The target is a YdhG-like domain-containing protein from Eubacteriales: MKEQIKEQINSYSVEVVDMFEHLRQLLFDSAPCEPEEKLWAKLPSYYVGKSFVRLIPFKDHINIEAQAALSHKEELTGYKFTPKGMLQIYFRQDIPSEILKRIFAETLAG

The starting binder was a 123-residue nanobody: QLQLQESGPGLVKPSETLSLTCTVSGGSIDFDDFYWSWIRQPPGKGLEWIGHIYSWGIENYNPSLENRVTISVDTSKNQFSLKLSSVTAADTAVYYCARGDIEDFGKQDFDYRGQGTLVTVSS

Structure prediction before any mutation:
Amino acid sequence: MKEQIKEQINSYSVEVVDMFEHLRQLLFDSAPCEPEEKLWAKLPSYYVGKSFVRLIPFKDHINIEAQAALSHKEELTGYKFTPKGMLQIYFRQDIPSEILKRIFAETLAG
Amino acid sequence: QLQLQESGPGLVKPSETLSLTCTVSGGSIDFDDFYWSWIRQPPGKGLEWIGHIYSWGIENYNPSLENRVTISVDTSKNQFSLKLSSVTAADTAVYYCARGDIEDFGKQDFDYRGQGTLVTVSS
């Protein structure tokens, strides 16, 4: 994990940090090749070519920006989306790992 | 239609703090998809990015100004603000607030911008 990202997420609760690390691992496991990890506008971002996923931590949830997320909305009942289609996962919710693996793979394949 | 309007004193004395508020109407500031920016244009010069803030409080500042600048957001008032401390005549500029889409950040393409407010630093 890049030092700048590590420094940013350590300002959040242990629950949010643990969820971030879990989501990051799912993303790395699902990518077609090793993603480029960087901060884009202070947002943790993961690139494969021009395709990307962003993991955006908040006090009590993480927003996932991934192009394929909306196409799986029917499989994500009980999870909220922002108006522009970012998936929201609160730290007290279960992580929908199987659906997220598909979302990350589809998004990062282009 | 979303509208942004700058407000604050047009005259600030040297060494004091410049303070501006951007009021957002016709839409909510509390969306995760946007960032809220302050930009300025000194007389006869190009636009200078000051910084931006997300509605959840993460800030990003121009390194040349970061020691003197604070940007904040008040979602309950649908406003965000700029404070620039220890001002000099070099801080005289037209100040703009603006909204950008996170997906378009690298393009520096704001979808809404205020009309701007002149702030003069003078004794």
């Amino acid at each position: 994990m890049k030092e700048q990202i590590k420094e940013q997420i350590n300002s959040y609760s242990v629950e949010v940090v643990d969820m971030f690390e879990h989501l990051r691992q799912l993303l790395f496991d699902s990518a077609p090749c090793e993603p480029e990890e960087k901060l884009w506008a202070k947002l943790p971002s993961y690139y494969v070519g021009k395709s990307f996923v962003r993991l955006i931590p908040f006090k009590d949830h993480i927003n996932i920006e991934a192009q394929a997320a909306l196409s799986h909305k029917e499989e994500l009942t009980g999870y909220k989306f922002t108006p522009k289609g970012m998936l929201q996962i609160y730290f007290r919710q279960d992580i929908p790992s199987e659906i997220l693996k598909r979302i990350f793979a589809e998004t990062l394949a282009g | 239609q979303l509208q942004l309007q700058e407000s604050g004193p047009g005259l600030v004395k040297p060494s004091e703090t410049l303070s501006l508020t951007c009021t957002v109407s016709g839409g909510s500031i509390d969306f995760d998809d946007f960032y809220w920016s302050w930009i300025r244009q000194p007389p006869g010069k190009g636009l200078e990015w000051i910084g931006h803030i997300y509605s959840w409080g993460i800030e990003n500042y121009n390194p040349s100004l970061e020691n003197r600048v604070t940007i904040s957001v008040d979602t309950s008032k649908n406003q965000f603000s700029l404070k620039l401390s220890s001002v000099t005549a070099a801080d005289t500029a037209v100040y703009y607030c603006a909204r950008g889409d996170i997906e378009d950040f690298g393009k520096q393409d704001f979808d809404y911008r205020g009309q701007g407010t002149l702030v003069t630093v003078s004794s």

The site spanned several strands and loops of the target. It offered hydrophobic surface at Trp40, Leu43, Ile56 and Phe58, polar side chains such as Asn63 and Gln88, and a loop running from Thr82 to Met86. All three of the nanobody's binding loops, CDR1 to CDR3, touched the site.

All structures and binding effects described here came from a prediction model, with no laboratory measurement behind them. Numbering is sequential along each chain, rather than by an antibody scheme. Each variant was compared with the working design, the best one up to that point.

## Ile102Leu + Gly106Asp

In the binder's CDR3, Ile102 rested against target Trp40 and Leu43, while Gly106 grazed Trp40. The Ile102Leu + Gly106Asp variant was predicted to be a weaker binder than the starting design. It could not be placed reliably on the target, and the effect of the reshaped side chain could not be separated from that of the added charge.

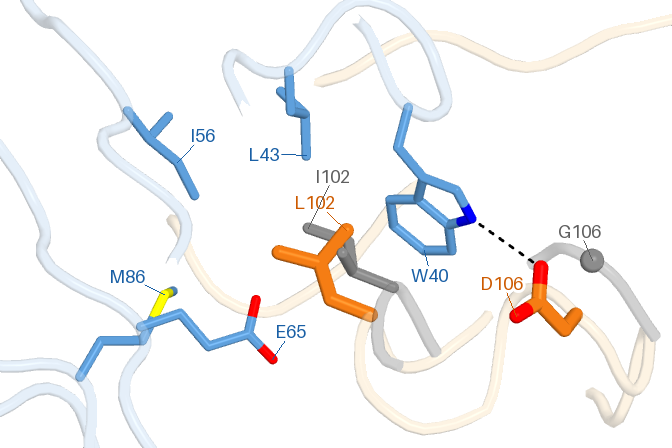
Ile102Leu + Gly106Asp near target Trp40, Leu43 and Met86, with old side chains in gray, new ones in orange and target residues in blue. Here and below, any dashes link polar atoms that lie close in one sampled model; the description keeps to bonds found in a majority of the models.

## Asp33Met + His52Val

Asp33 in CDR1 hydrogen-bonded to target Thr82 and the backbone of Lys84, and His52 in CDR2 only brushed target Ala41. For Asp33Met + His52Val, the predicted strength of binding shrank. No dependable pose emerged. Methionine cannot reproduce aspartate's hydrogen bonds, a plausible cost, though His52Val may have contributed.

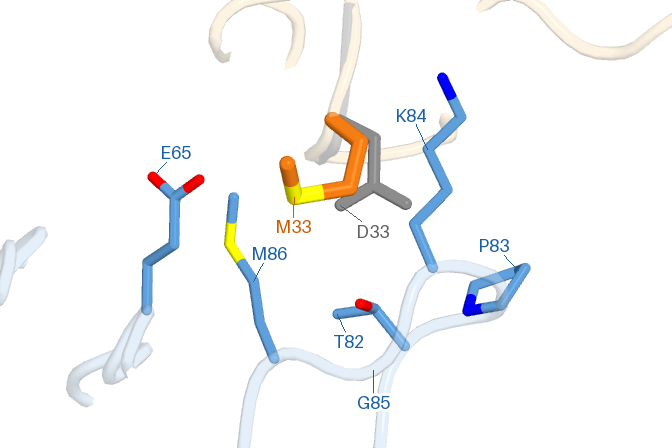
Asp33Met laid onto the earlier design's pose, beside target Thr82, Pro83 and Lys84.

## Trp56Tyr

Trp56 in CDR2 lay against target Ile56 and Phe58. With tyrosine in its place, modelled binding deteriorated versus the working design. The new contacts were uncertain, but the smaller ring probably covered less of this hydrophobic patch.

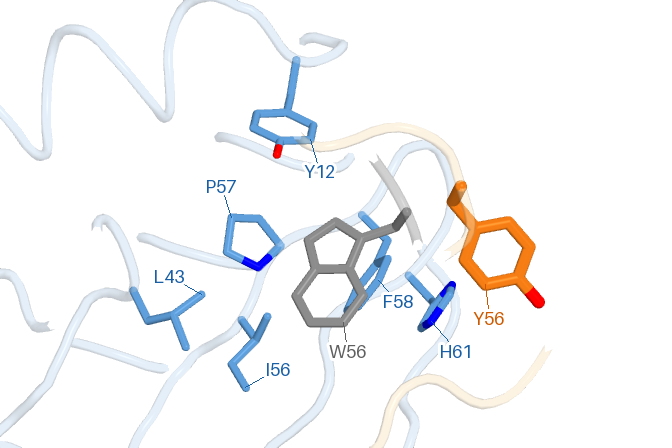
Trp56Tyr with target Leu43, Ile56 and Phe58.

## Asp32Glu

Asp32 in CDR1 touched target Phe58 and Thr82 and hydrogen-bonded to Asn63 and Gln88. With Asp32Glu, the binder was predicted to grip the target better, and this became the working design.

Glu32 kept both bonds and the Phe58 contact, and added a hydrogen bond to target His61. Its extra methylene likely let the same charge reach another partner. Elsewhere, binder Ile102 traded target Trp40 for Met86, and binder Phe31 left target Pro83.

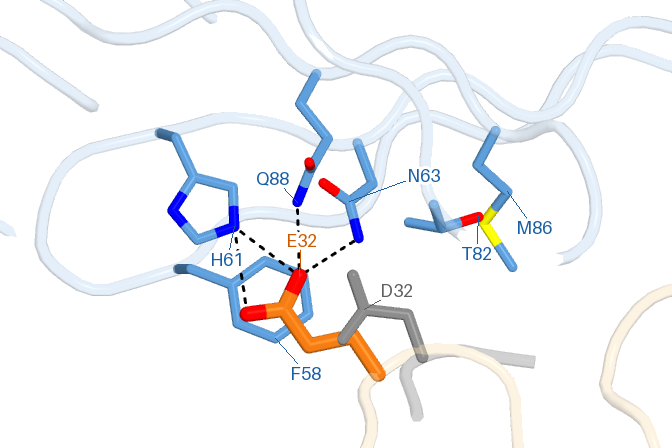
Asp32Glu among target Phe58, His61, Asn63 and Gln88.

## Glu32Trp

Glu32Trp put a large aromatic ring in place of the carboxylate bonded to target His61, Asn63 and Gln88. The prediction marked it as strongly affinity-reducing. There was no trustworthy pose, but tryptophan presumably fit poorly among these polar partners and could not accept their hydrogen bonds.

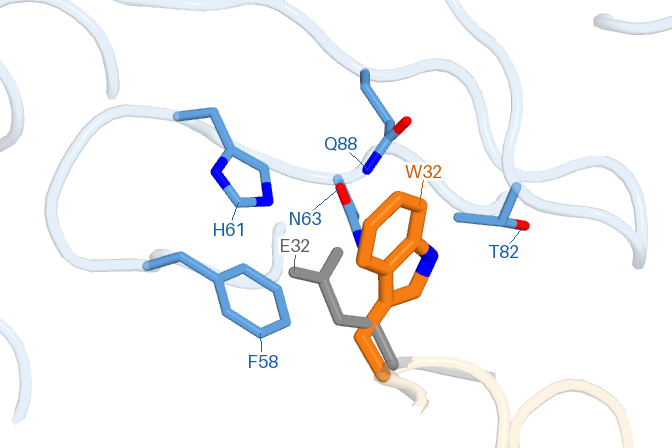
Glu32Trp laid onto the earlier design's pose, near target His61, Asn63 and Gln88.

## Tyr54Lys

Tyr54 in CDR2 hydrogen-bonded to the backbone of target Ala41 and leaned on Leu43. Computed engagement of the target by the Tyr54Lys variant waned sharply, and its position was left unresolved. A flexible, charged lysine is probably a poor substitute for a ring that both covers a leucine and positions a hydroxyl.

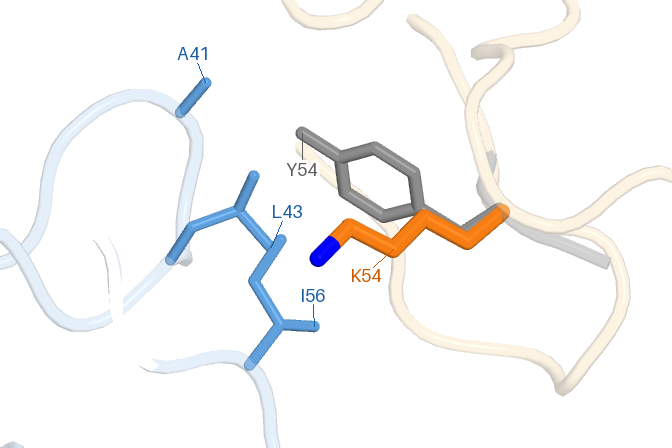
Tyr54Lys laid onto the earlier design's pose, with target Ala41, Leu43 and Ile56.

## Gly106Leu

Binder Gly106 had no steady target contact in the working design. The Gly106Leu variant was about the same in predicted binding and was not kept. Leu106 settled against target Trp40, as did binder Ile102, and the backbone of binder Glu59 bonded to target Lys42. These extra contacts brought no evident benefit.

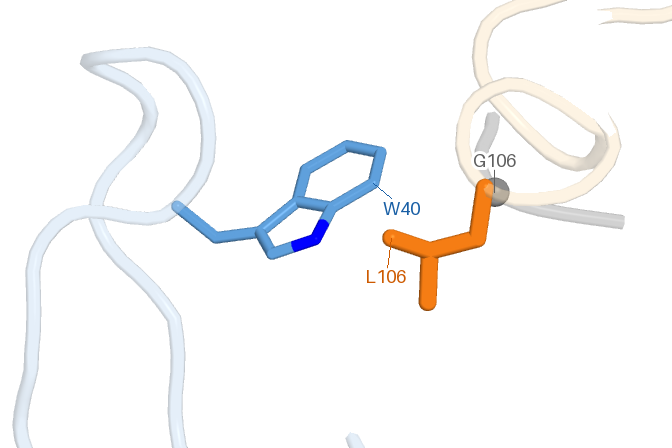
Gly106Leu beside target Trp40.

## Trp56Gly

Trp56Gly removed the binder side chain covering target Ile56 and Phe58. The expected strength of binding fell steeply, with no reliable pose to inspect. Together with the milder loss for tyrosine, this suggested that the patch rewards a large hydrophobic surface.

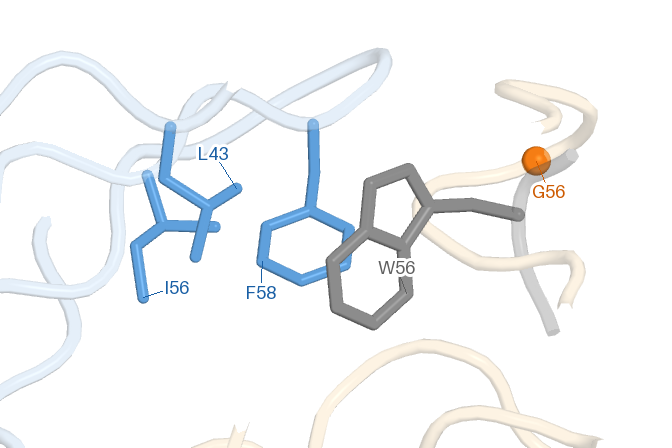
Trp56Gly with target Leu43, Ile56 and Phe58.

## Glu32Tyr + Ile102Trp

Binder Glu32 held target His61, Asn63 and Gln88, while binder Ile102 sat against target Leu43 and Met86. With Glu32Tyr + Ile102Trp, modelled binding deteriorated greatly. The complex was too uncertain to read, so lost hydrogen bonds, crowding by the larger rings, or both could have been responsible.

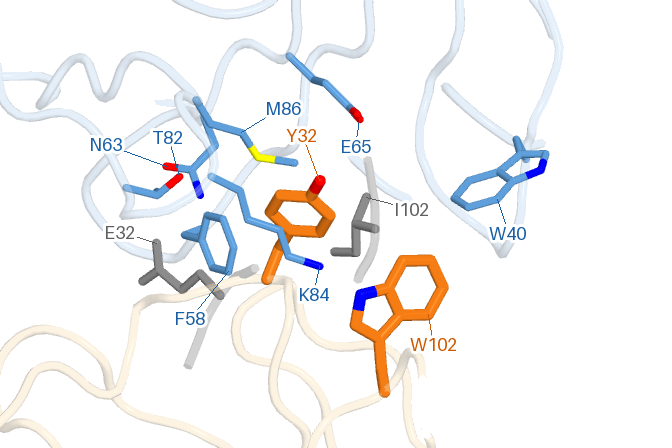
Glu32Tyr + Ile102Trp amid target Trp40, Phe58, Asn63 and Met86.

## Glu59Thr + Phe105Leu

Glu59 in CDR2 made only glancing contact with target Lys42, and Phe105 in CDR3 lay on target Trp40 and Ala41. With Glu59Thr + Phe105Leu, the binder gripped the target better in the prediction, and both substitutions were carried forward.

Leu105 kept the same partners, and the Thr59 backbone hydrogen-bonded to target Lys42. Binder Asn60 gained a bond to the target's Ala41 backbone and binder Phe31 regained target Pro83, while binder Ile102 lost its contacts. The pair may have seated the nanobody better around target residues 40 to 42, but neither substitution was tested alone.

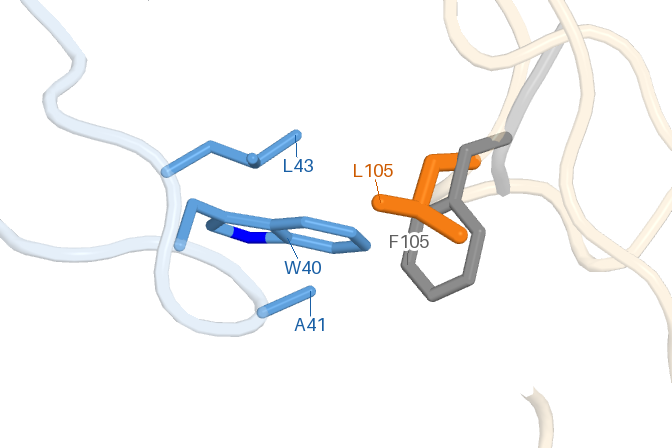
Phe105Leu beside target Trp40, Ala41 and Leu43.

## Asp33Gly

Binder Asp33 nestled against target Thr82 and Lys84, bonding to the former and to the backbone of the latter. Predicted engagement by the Asp33Gly variant dropped sharply. The pose shifted, leaving Gly33 just skimming target Phe58, and binder Glu32 lost its bonds to target Asn63 and Gln88. New contacts from binder Ile58 and Glu103 did not compensate, suggesting that Asp33 helped hold CDR1 in place.

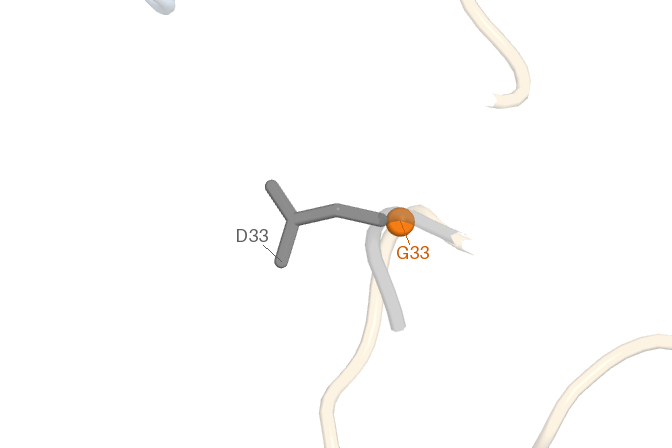
Asp33Gly, with the old binder laid onto the new pose.

## Asp33Val

Asp33Val replaced the same link to target Thr82 and Lys84 with a nonpolar side chain of similar size. This variant was predicted to be a far weaker binder than the working design. Val33 still touched Thr82 but made no hydrogen bonds, and binder Phe31, Glu32 and Phe34 each lost a contact. Filling the space was apparently not enough without the carboxylate.

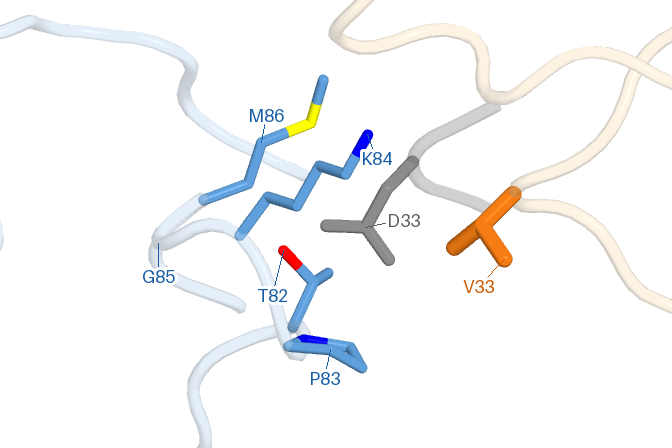
Asp33Val against the target loop from Thr82 to Met86.

## Phe34Tyr + Tyr54Phe

This pair added a hydroxyl to binder Phe34, which lay against target Lys84, and took one from binder Tyr54, which contacted target Ala41 and Leu43. The variant was a weaker binder in the model. Both rings kept their packing, but Phe54 lacked the hydrogen bond to the Ala41 backbone. That loss is the likeliest explanation, although Phe34Tyr cannot be cleared.

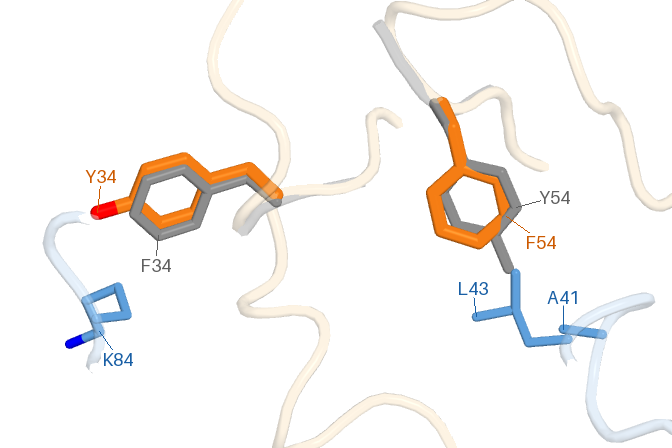
Phe34Tyr + Tyr54Phe with target Ala41, Leu43 and Lys84.

## Glu32Asp

Glu32Asp shortened the binder side chain bonded to target His61, Asn63 and Gln88, restoring the starting residue. The computed strength of binding shrank greatly. Asp32 kept the other contacts but lost His61, again suggesting that reach mattered here even when charge was unchanged.

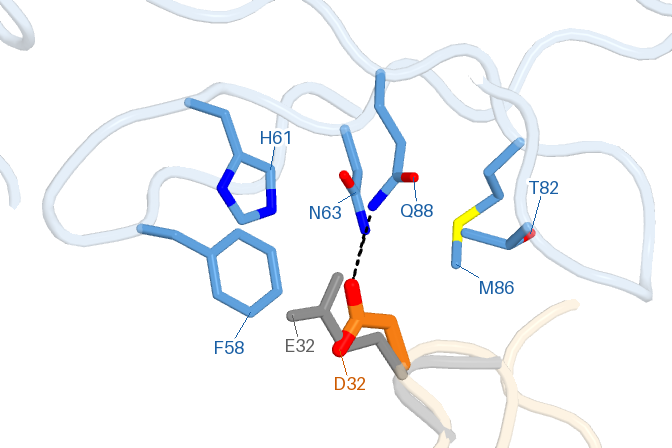
Glu32Asp among target Phe58, His61, Asn63 and Gln88.

## Gly106Asp

Binder Gly106 lightly touched target Trp40. With Gly106Asp alone, predicted binding improved over the working design, and the substitution was kept.

Asp106 rested on target Trp40, hydrogen-bonded to it and to Tyr47, and formed a salt bridge with Arg54. Leucine had offered only packing, so these polar interactions probably explain the gain. The earlier loss with Ile102Leu + Gly106Asp may have come from Ile102Leu, but the rest of the binder had also changed since then.

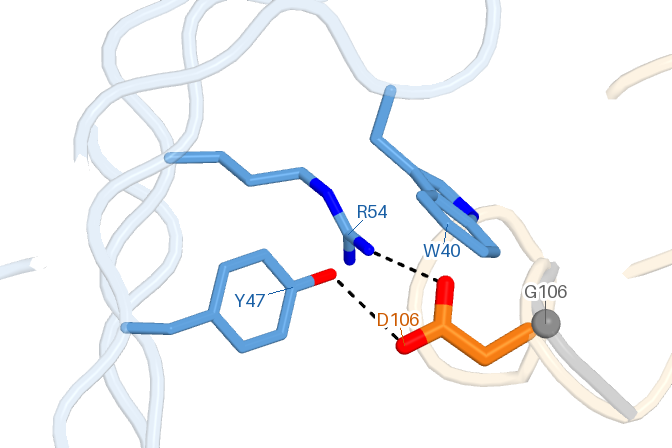
Gly106Asp with target Trp40, Tyr47 and Arg54.

## Thr59Ser + Leu105Arg

Binder Thr59 bonded through its backbone to target Lys42, and binder Leu105 covered target Trp40 and Ala41. With Thr59Ser + Leu105Arg, the binder was expected to grip the target far worse.

Ser59 kept the backbone bond, whereas Arg105 retained only Trp40. Binder Trp56 and Asp106 also lost some packing, and binder Glu103 lost a backbone bond to target Glu65. A long, charged arginine on a hydrophobic spot seems the likelier cause, though it was not tested separately.

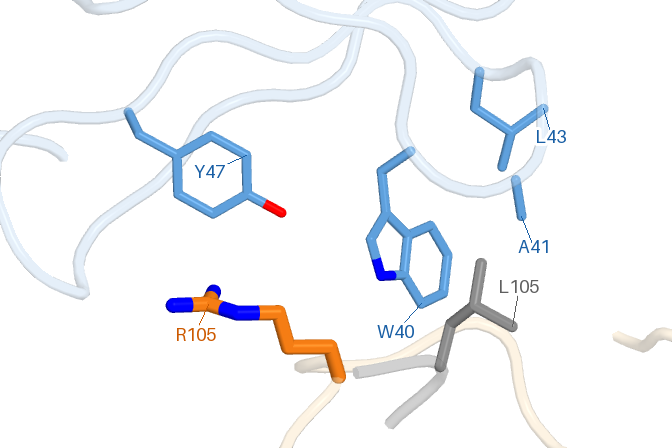
Leu105Arg near target Trp40, Ala41, Leu43 and Tyr47.

## The final design

The best design overall carried Asp32Glu + Glu59Thr + Phe105Leu + Gly106Asp: QLQLQESGPGLVKPSETLSLTCTVSGGSIDFEDFYWSWIRQPPGKGLEWIGHIYSWGITNYNPSLENRVTISVDTSKNQFSLKLSSVTAADTAVYYCARGDIEDLDKQDFDYRGQGTLVTVSS

It was predicted to bind far better than the start, with moderate confidence in the modelled interface.

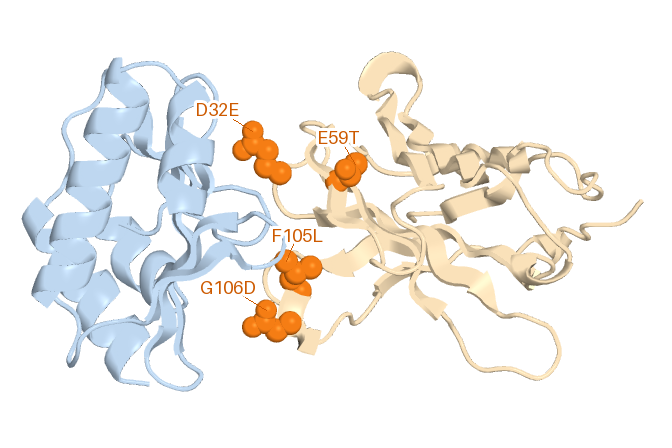
The final complex, with the target in pale blue, the binder in pale orange and side chains that differ from the start as orange spheres.

The predictions favored well-placed carboxylates at three binder positions. Glu32 was long enough to join target His61, Asn63 and Gln88, Asp33 held the target loop at Thr82 and Lys84, and Asp106 met target Trp40, Tyr47 and Arg54.

Around them, the predictions favored hydrophobic cover. Binder Trp56 spanned target Ile56 and Phe58, and binder Tyr54 lay on target Leu43 while bonding to the Ala41 backbone. Binder Leu105, on target Trp40 and Ala41, was favored together with Thr59.

The changes to avoid in the binder were shortening Glu32 or making it aromatic, removing the carboxylate of Asp33, shrinking Trp56, and putting lysine at position 54. Phenylalanine at 54 and arginine at 105 also looked unfavorable, though only on the evidence of paired substitutions.